How does a small helical protein hold on to a surface that mixes greasy side chains, charged groups and exposed backbone? Each asks for different chemistry, and a side chain that suits one patch may be costly on the next. Here that surface belongs to the tail completion and sheath stabilizer protein of an uncultured Caudovirales phage.

Target sequence: MTPDYTKVASYDVRSYLWARLQAAGLLTASNYIADGFEIPLVPIIPAQQVPEFNNLLAGRTYIIYDVAQSRARNTNFWASEESITFEVVSKNAAEIQTLVNFITDEFRRYEKSALDVNVSMASTSKFSFLWFALESADPVQSYQNEGGFMTGLVTIKYAYTREVDGITGKYL

Starting minibinder: MSAREEFFLRYLKNLQVLYKRKLIDREDFLELVKILQRMFSKEEIEEYKEKNKKNFSSEFLEEFEKALKEN

Computed backbone of the complex, before any changes:
């Protein structure tokens, strides 16, 4: 089997959060019509892609995320550490607080949070998460703009391993 | 099998690869076993280990058992 080097751990974290938010009824995909097709937009967007979706995000509640690469642990590939900052954007302060609290609850339980992610992704992921920890959660930040948007921030840190081939030792 | 057991098996298979290929030392092995012990109960670990023992060498299972007791 050829390794898929495009796999990244942060995407699994984002996918898990999306599944949890949908199951809780807290955030839904925004559908729009483009060239006669209905296209869903999952409202958890990498920061570098926000300009591409600006018109579709206007007036809606959404989450922006950015990955801050941390350091590898002591061995070459048995563990890596990363941080994700989630920025919740909305015109509704209560909705921001709800989403910040939800994200915080999902990712502050160390190995138990990791187990929840691992179980959710068991059949599809190449990663085993070891733990999650809350680095910070900032309350609703009010700032003046023409749209009246407010933000809240949650930064999480986590560690993970990636499966390796038993013969070659390379990533699976 | 359940998603919990599926993940347990995946984790332990990867641990066997890492340890047998000397990609981790014993200190790292003990840490990874300790993390597993924080995710699963003692009873779950014994159940899943016994149900899936054919997937592992006896040498590795002995080292795993030692690590479980040492931690």
């Amino acid at each position: 089997m050829t390794p898929d080097y495009t796999k990244v751990a942060s995407y699994d974290v984002r996918s898990y959060l999306w599944a949890r938010l949908q199951a809780a009824g807290l955030l839904t995909a925004s559908n729009y019509i483009a060239d006669g097709f209905e296209i869903p937009l999952v409202p958890i967007i990498p920061a570098q892609q926000v300009p591409e979706f600006n018109n579709l995000l206007a007036g809606r509640t959404y989450i922006i995320y950015d990955v801050a690469q941390s350091r590898a642990r002591n061995t070459n590939f048995w563990a890596s550490e990363e941080s994700i900052t989630f920025e919740v954007v909305s015109k509704n302060a209560a909705e921001i607080q709800t989403l910040v609290n939800f994200i915080t609850d999902e990712f502050r339980r160390y190995e138990k949070s990791a187990l929840d992610v691992n179980v959710s992704m068991a059949s599809t992921s190449k990663f085993s998460f070891l733990w999650f920890a809350l680095e910070s959660a900032d309350p609703v930040q009010s700032y003046q703009n023409e749209g009246g948007f407010m933000t809240g921030l949650v930064t999480i840190k986590y560690a993970y391993t990636r499966e390796v081939d038993g013969i070659t030792g390379k990533y699976l | 099998m359940s998603a919990r057991e599926e993940f347990f098996l995946r984790y332990l298979k990867n641990l066997q690869v890492l340890y047998k290929r000397k990609l981790i030392d014993r200190e790292d092995f003990l840490e990874l076993v300790k993390i597993l012990q924080r995710m699963f109960s003692k009873e779950e670990i014994e159940e899943y280990k016994e149900k899936n023992k054919k997937n592992f060498s006896s040498e590795f299972l002995e080292e795993f058992e030692k690590a479980l007791k040492e931690n």

The structures are computed, and every effect on binding is a call based on a predicted interface, with nothing measured. The binder meets the target with two helices and nearby loops. It has 71 residues, and every residue named here with a higher number is the target's. Each trial edits the best design so far, the incumbent, and is compared with it.

R4, in the binder's first helix, only grazes the target's L115 and V119. Does the R4Y variant retain, exceed or fall short of the starting design's binding? It is predicted to exceed it, and becomes the incumbent. Y4 settles against both residues, probably because a broad ring covers this hydrophobic patch better than a flexible, charged chain.

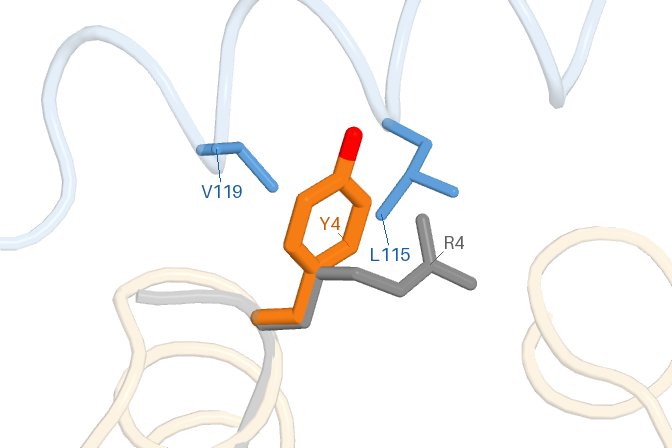
R4Y beside the target's L115 and V119, with the old side chain in gray, the new one in orange and target residues in blue. Each close-up shows one of several predicted models, with close polar atoms joined by dashes; only those that persist from model to model count as bonds in the text.

Next door, the binder's A3 brushes V119 and A122. Does A3P raise binding? It doesn't; predicted binding is about flat, and the incumbent stays. P3 rests against V119, and proline is probably tolerated because a helix's first turn has little need of its missing backbone NH.

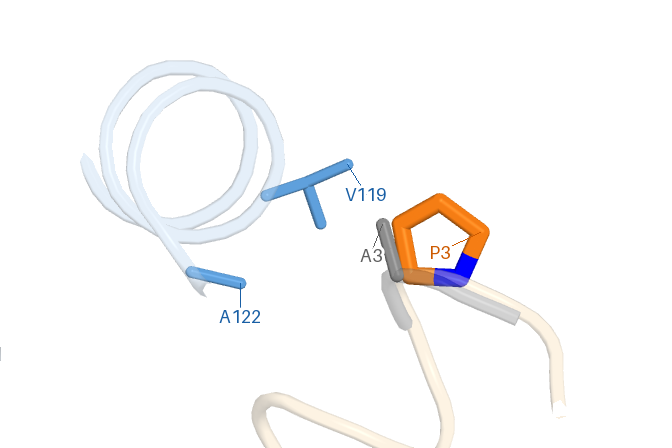
A3P with the target's V119 and A122.

The binder's Y4 lies against L115 and V119. What consequence does Y4L have for binding? Predicted binding becomes weaker. Leucine touches the same two residues, so the contacts alone don't explain the loss, though a smaller side chain may cover them less fully.

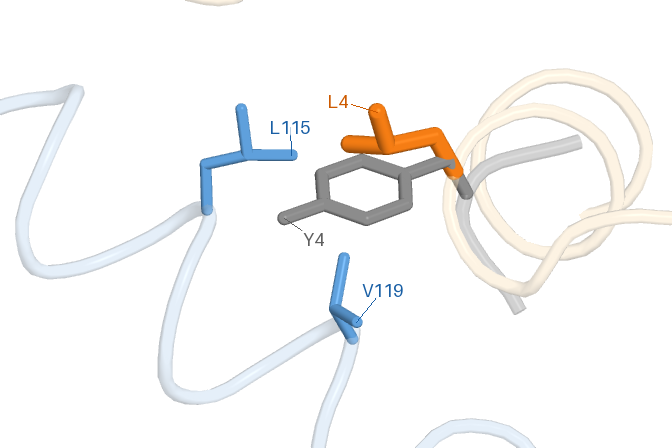
Y4L with the target's L115 and V119.

In the first helix, F7 sits against L115, N118 and S128, and Y11 against L130. In the second, E31 and R38 form salt bridges with the target's R73 and E111. What do F7M, Y11V, E31I and R38Y together do to the bound state? The modelled complex is greatly destabilised, with no reliable pose. Two rings and two charge pairs vanish at once, so no single edit can be blamed.

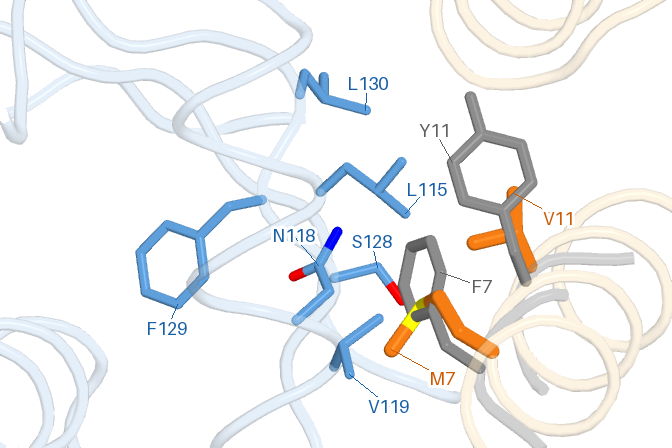
F7M and Y11V near the target's L115, N118, S128 and L130.

The binder's R10 hydrogen-bonds to the backbone of A122, S125 and F127 and pairs with E163. V17 touches V164 and G166, L23 in the loop skims N76 and W78, and E31 pairs with R73. How would binding shift with R10T, V17Y, L23T and E31D? It is predicted to weaken sharply. T10 scarcely reaches E163, Y17 moves to G169, T23 only brushes N76 and D31 has no steady partner. The binder's R21 also loses its backbone hydrogen bonds. Shorter side chains at 10 and 31 plausibly contribute.

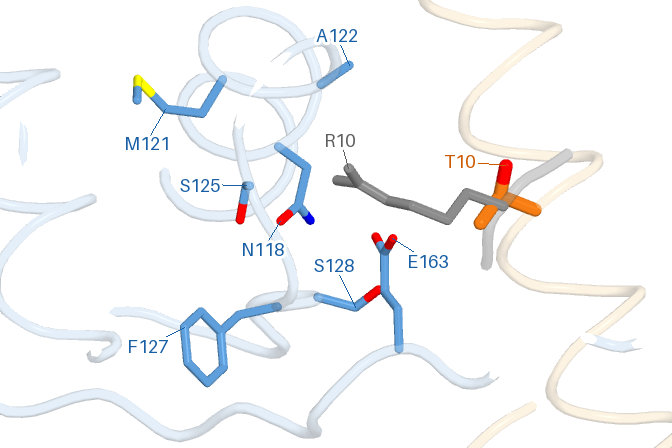
R10T with the target's A122, S125, F127 and E163.

Y4 and F7 share the target's L115, while L32 in the second helix touches W78 and L130, and R38 pairs with E111. Does a variant with Y4H, F7R, L32M and R38H match the incumbent? It falls far short in the prediction, and cannot be placed with confidence. Putting polar and charged groups beside L115 may be costly, but the four effects can't be separated.

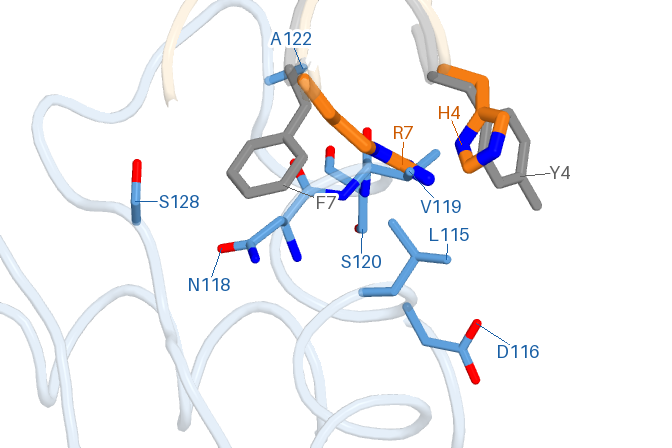
F7R and Y4H, laid onto the earlier design's pose, near the target's L115, N118 and V119.

The binder's F7 nestles among L115, N118 and S128. Does F7H alone raise binding? It doesn't; it lowers predicted binding greatly. H7 still touches L115 and even hydrogen-bonds to N118, but leaves S128, and R10 and R21 each lose a bond to the target's backbone. One new hydrogen bond apparently cannot replace a larger, nonpolar ring.

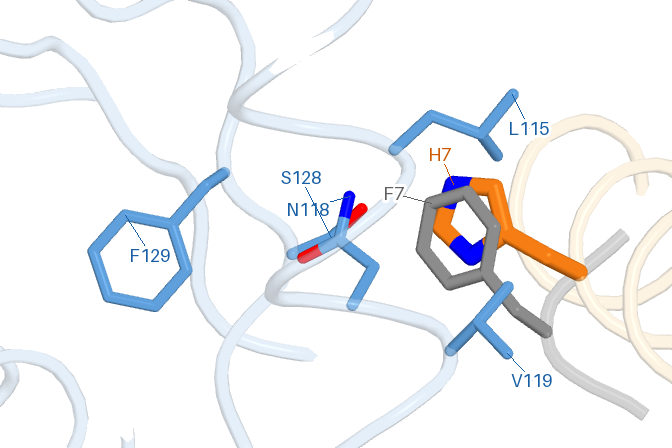
F7H with the target's L115, N118 and S128.

The binder's E6 leans on A122, F7 on L115, N118 and S128, and L23 lightly on N76 and W78, while R38 pairs with E111. What follows from combining E6I, F7L, L23Y and R38E? Predicted binding becomes much weaker, and no dependable pose emerges. R38E would set like charges face to face, one possible cause alongside the loss of the ring at 7.

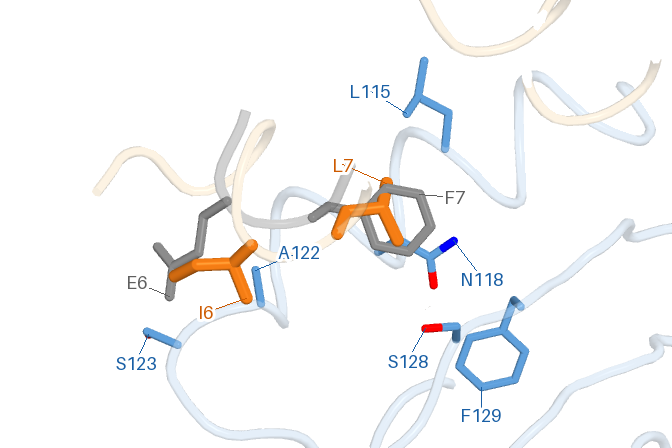
F7L and E6I near the target's L115, N118, A122 and S123.

The binder's Y11 rests on the target's L130. How does Y11W affect the bound state? The modelled complex is destabilised. W11 touches S128 as well as L130, but the binder's L32 loses L130 and its N14 loses E163. The bigger ring seems to crowd its neighbours out of position.

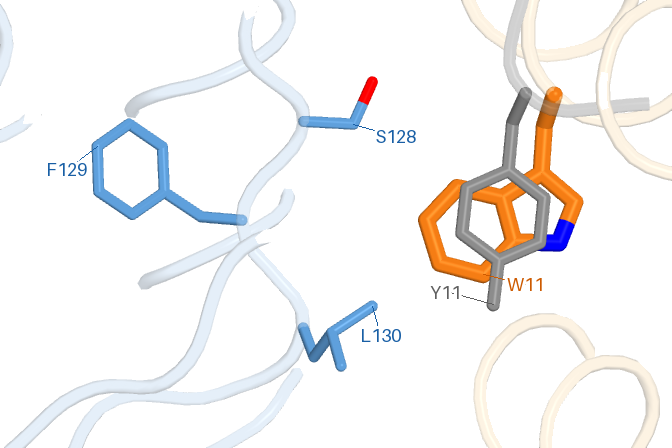
Y11W with the target's S128, F129 and L130.

How would binding shift if that same Y11, lying on L130, took the edit Y11Q? It is expected to weaken greatly. Q11 hydrogen-bonds to S128 but gives up L130, and N14 again slips off E163. Together with the tryptophan result, this suggests the spot needs a hydrophobic face of about tyrosine's size.

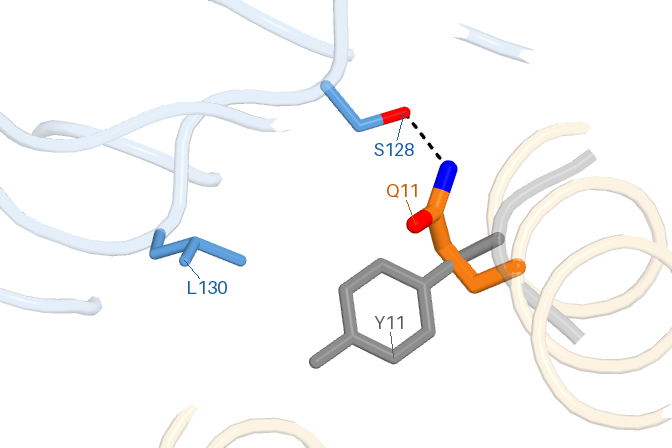
Y11Q with the target's S128 and L130.

R10 links the binder to three backbone positions and the charge of E163. Does R10T on its own retain the incumbent's binding? It is predicted to fall short. T10 makes no lasting target contact, presumably for lack of reach. The drop is smaller than when R10T came with three other edits, so those probably did harm too.

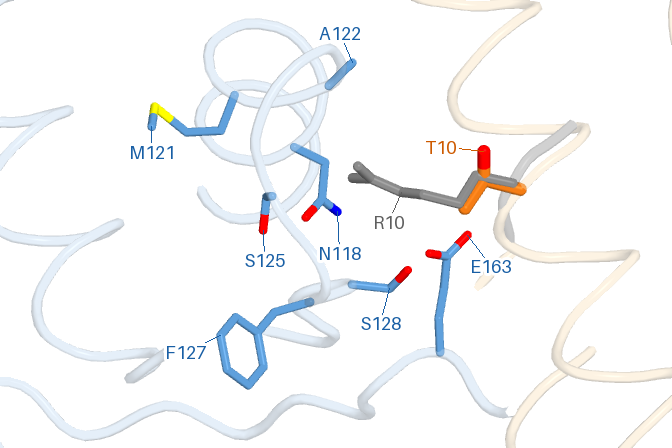
R10T with the target's A122, S125, F127 and E163.

The binder's L32 lies against both W78 and L130. Does L32E raise binding? It doesn't; predicted binding drops steeply, leaving no trustworthy pose. Burying a carboxylate between two hydrophobic side chains means stripping away its water with little in return, which likely explains the loss.

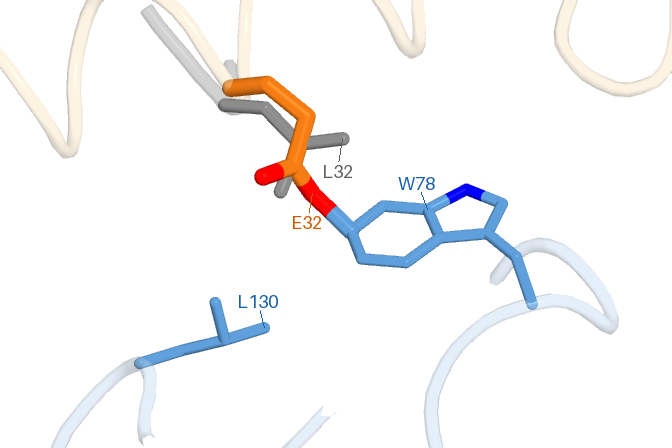
L32E with the target's W78 and L130.

N14, in the first helix, hydrogen-bonds to the backbone of R162 and V164 and touches E163. What consequence does N14R have? Computed binding becomes much weaker. R14 gains a salt bridge to E163 and hydrogen bonds to S128 and T161, yet the original backbone bonds go, R10 loses its bond to S125, and V17 leaves V164. Arginine may simply be too long for a place where asparagine fits closely.

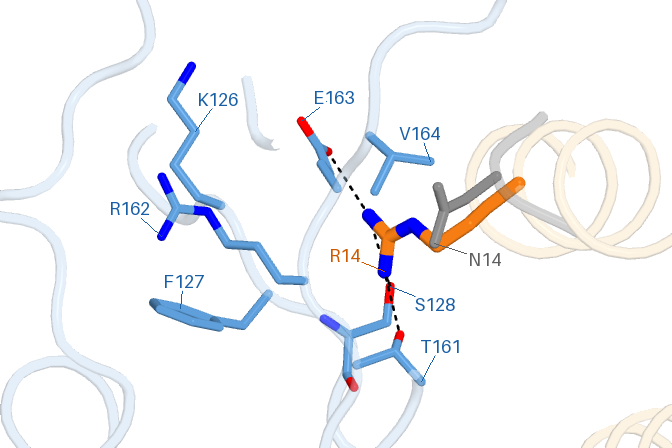
N14R with the target's S128, T161, R162, E163 and V164.

The binder's R21 hydrogen-bonds to the backbone of G166 and I167, E31 pairs with R73, and L32 touches W78 and L130. M39 lies across E111, L115 and L130, with a backbone bond to K112. How would you characterise the impact of R21S, E31W, L32H and M39I on the bound state? It is heavily destabilised in the model, with no convincing pose. A polar residue at 32 echoes L32E, though any of the four could contribute.

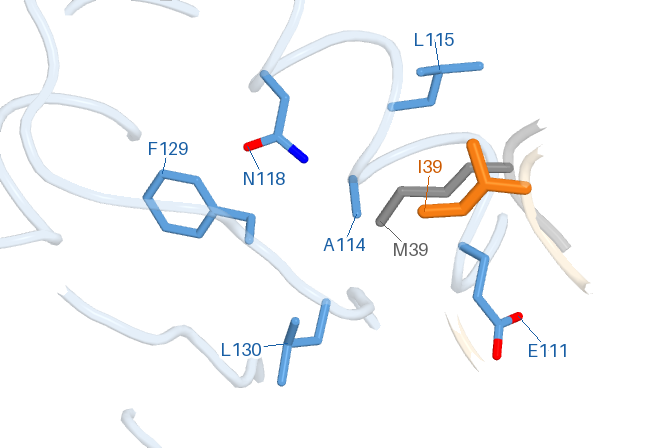
M39I near the target's E111, A114, L115 and L130.

R10 still bonds to the backbone of A122, S125 and F127 and pairs with E163. How would binding shift with R10K? It is predicted to strengthen, and this variant becomes the incumbent. K10 keeps the bonds to S125 and F127 and touches E163, though without the salt bridge or the A122 bond, while the binder's E6 picks up S123. The contacts don't clearly explain the gain. Lysine keeps the reach that threonine lacks, and its compact tip may fit the backbone carbonyls more easily than arginine's.

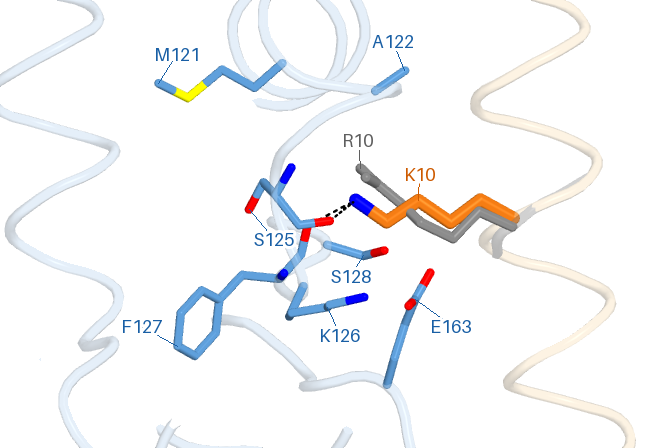
R10K with the target's A122, S125, F127 and E163.

K10 and N14 now both bond to target backbone, while Y11 and the second helix's I35 touch L130. Does a variant with K10S, Y11N, N14M and I35F retain, exceed or fall short of the incumbent's binding? It is predicted to fall far short, and its pose is unresolved. Shortening 10 and making 11 polar resemble single edits that fared badly, but the individual shares are unknown.

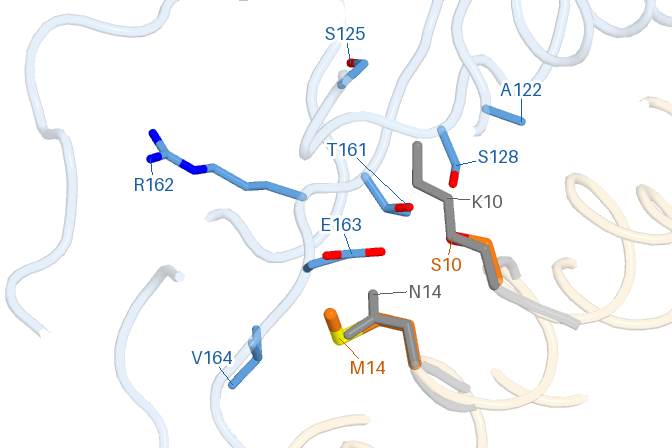
N14M and K10S, laid onto the earlier design's pose, near the target's S125, R162, E163 and V164.

The binder's A3 grazes V119 and A122, R21 bonds to the backbone of G166 and I167, and the loop residues L23 and F40 touch W78 and L115 respectively. Do A3P, R21L, L23W and F40Y together raise binding? They do in the prediction, and all four are carried forward. W23 spreads across N76, W78, V164 and G169, while L21 only skims the target's loop. P3 touches V119 and Y40 stays on L115. Elsewhere, F7 leaves L115, and N14 loses R162 and E163. The broad tryptophan contact is a plausible source of the gain, but only A3P was tried alone, with little effect.

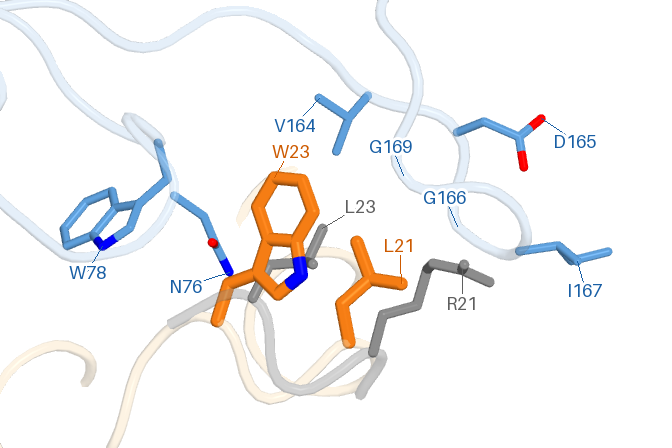
L23W and R21L with the target's N76, W78, V164, G166 and G169.

That variant is the best overall. It carries A3P, R4Y, R10K, R21L, L23W and F40Y, and its confidently modelled interface is predicted to bind far better than the starting one.

Final design: MSPYEEFFLKYLKNLQVLYKLKWIDREDFLELVKILQRMYSKEEIEEYKEKNKKNFSSEFLEEFEKALKEN

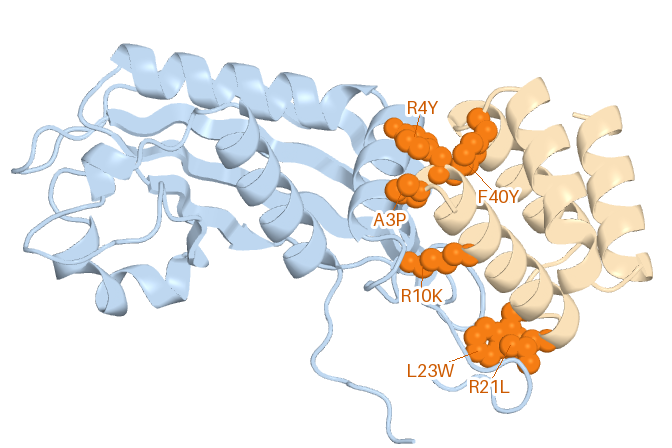
The final complex, with the target in pale blue, the binder in pale orange and side chains that differ from the start as orange spheres.

So what does this target want? The predictions favor well-fitted hydrophobic cover: tyrosine at binder position 4 over the target's L115 and V119, phenylalanine at 7 against N118 and S128, tyrosine at 11 on L130, and leucine at 32 between W78 and L130. Tryptophan at 23 extends that cover around W78, though its support comes only from a combined edit. For the exposed backbone, they favor a long, positive side chain at 10, lysine above arginine, and a compact asparagine at 14. The binder's I35 and M39 on L130, and the salt bridges from E31 to R73 and R38 to E111, persist but were never tested singly.

The predictions argue against polar replacements at 7, 11 and 32, shorter side chains such as leucine at 4 or threonine at 10, and extra bulk at 11 or 14. On this surface, a new hydrogen bond or salt bridge is a poor trade when it disturbs the packing around it.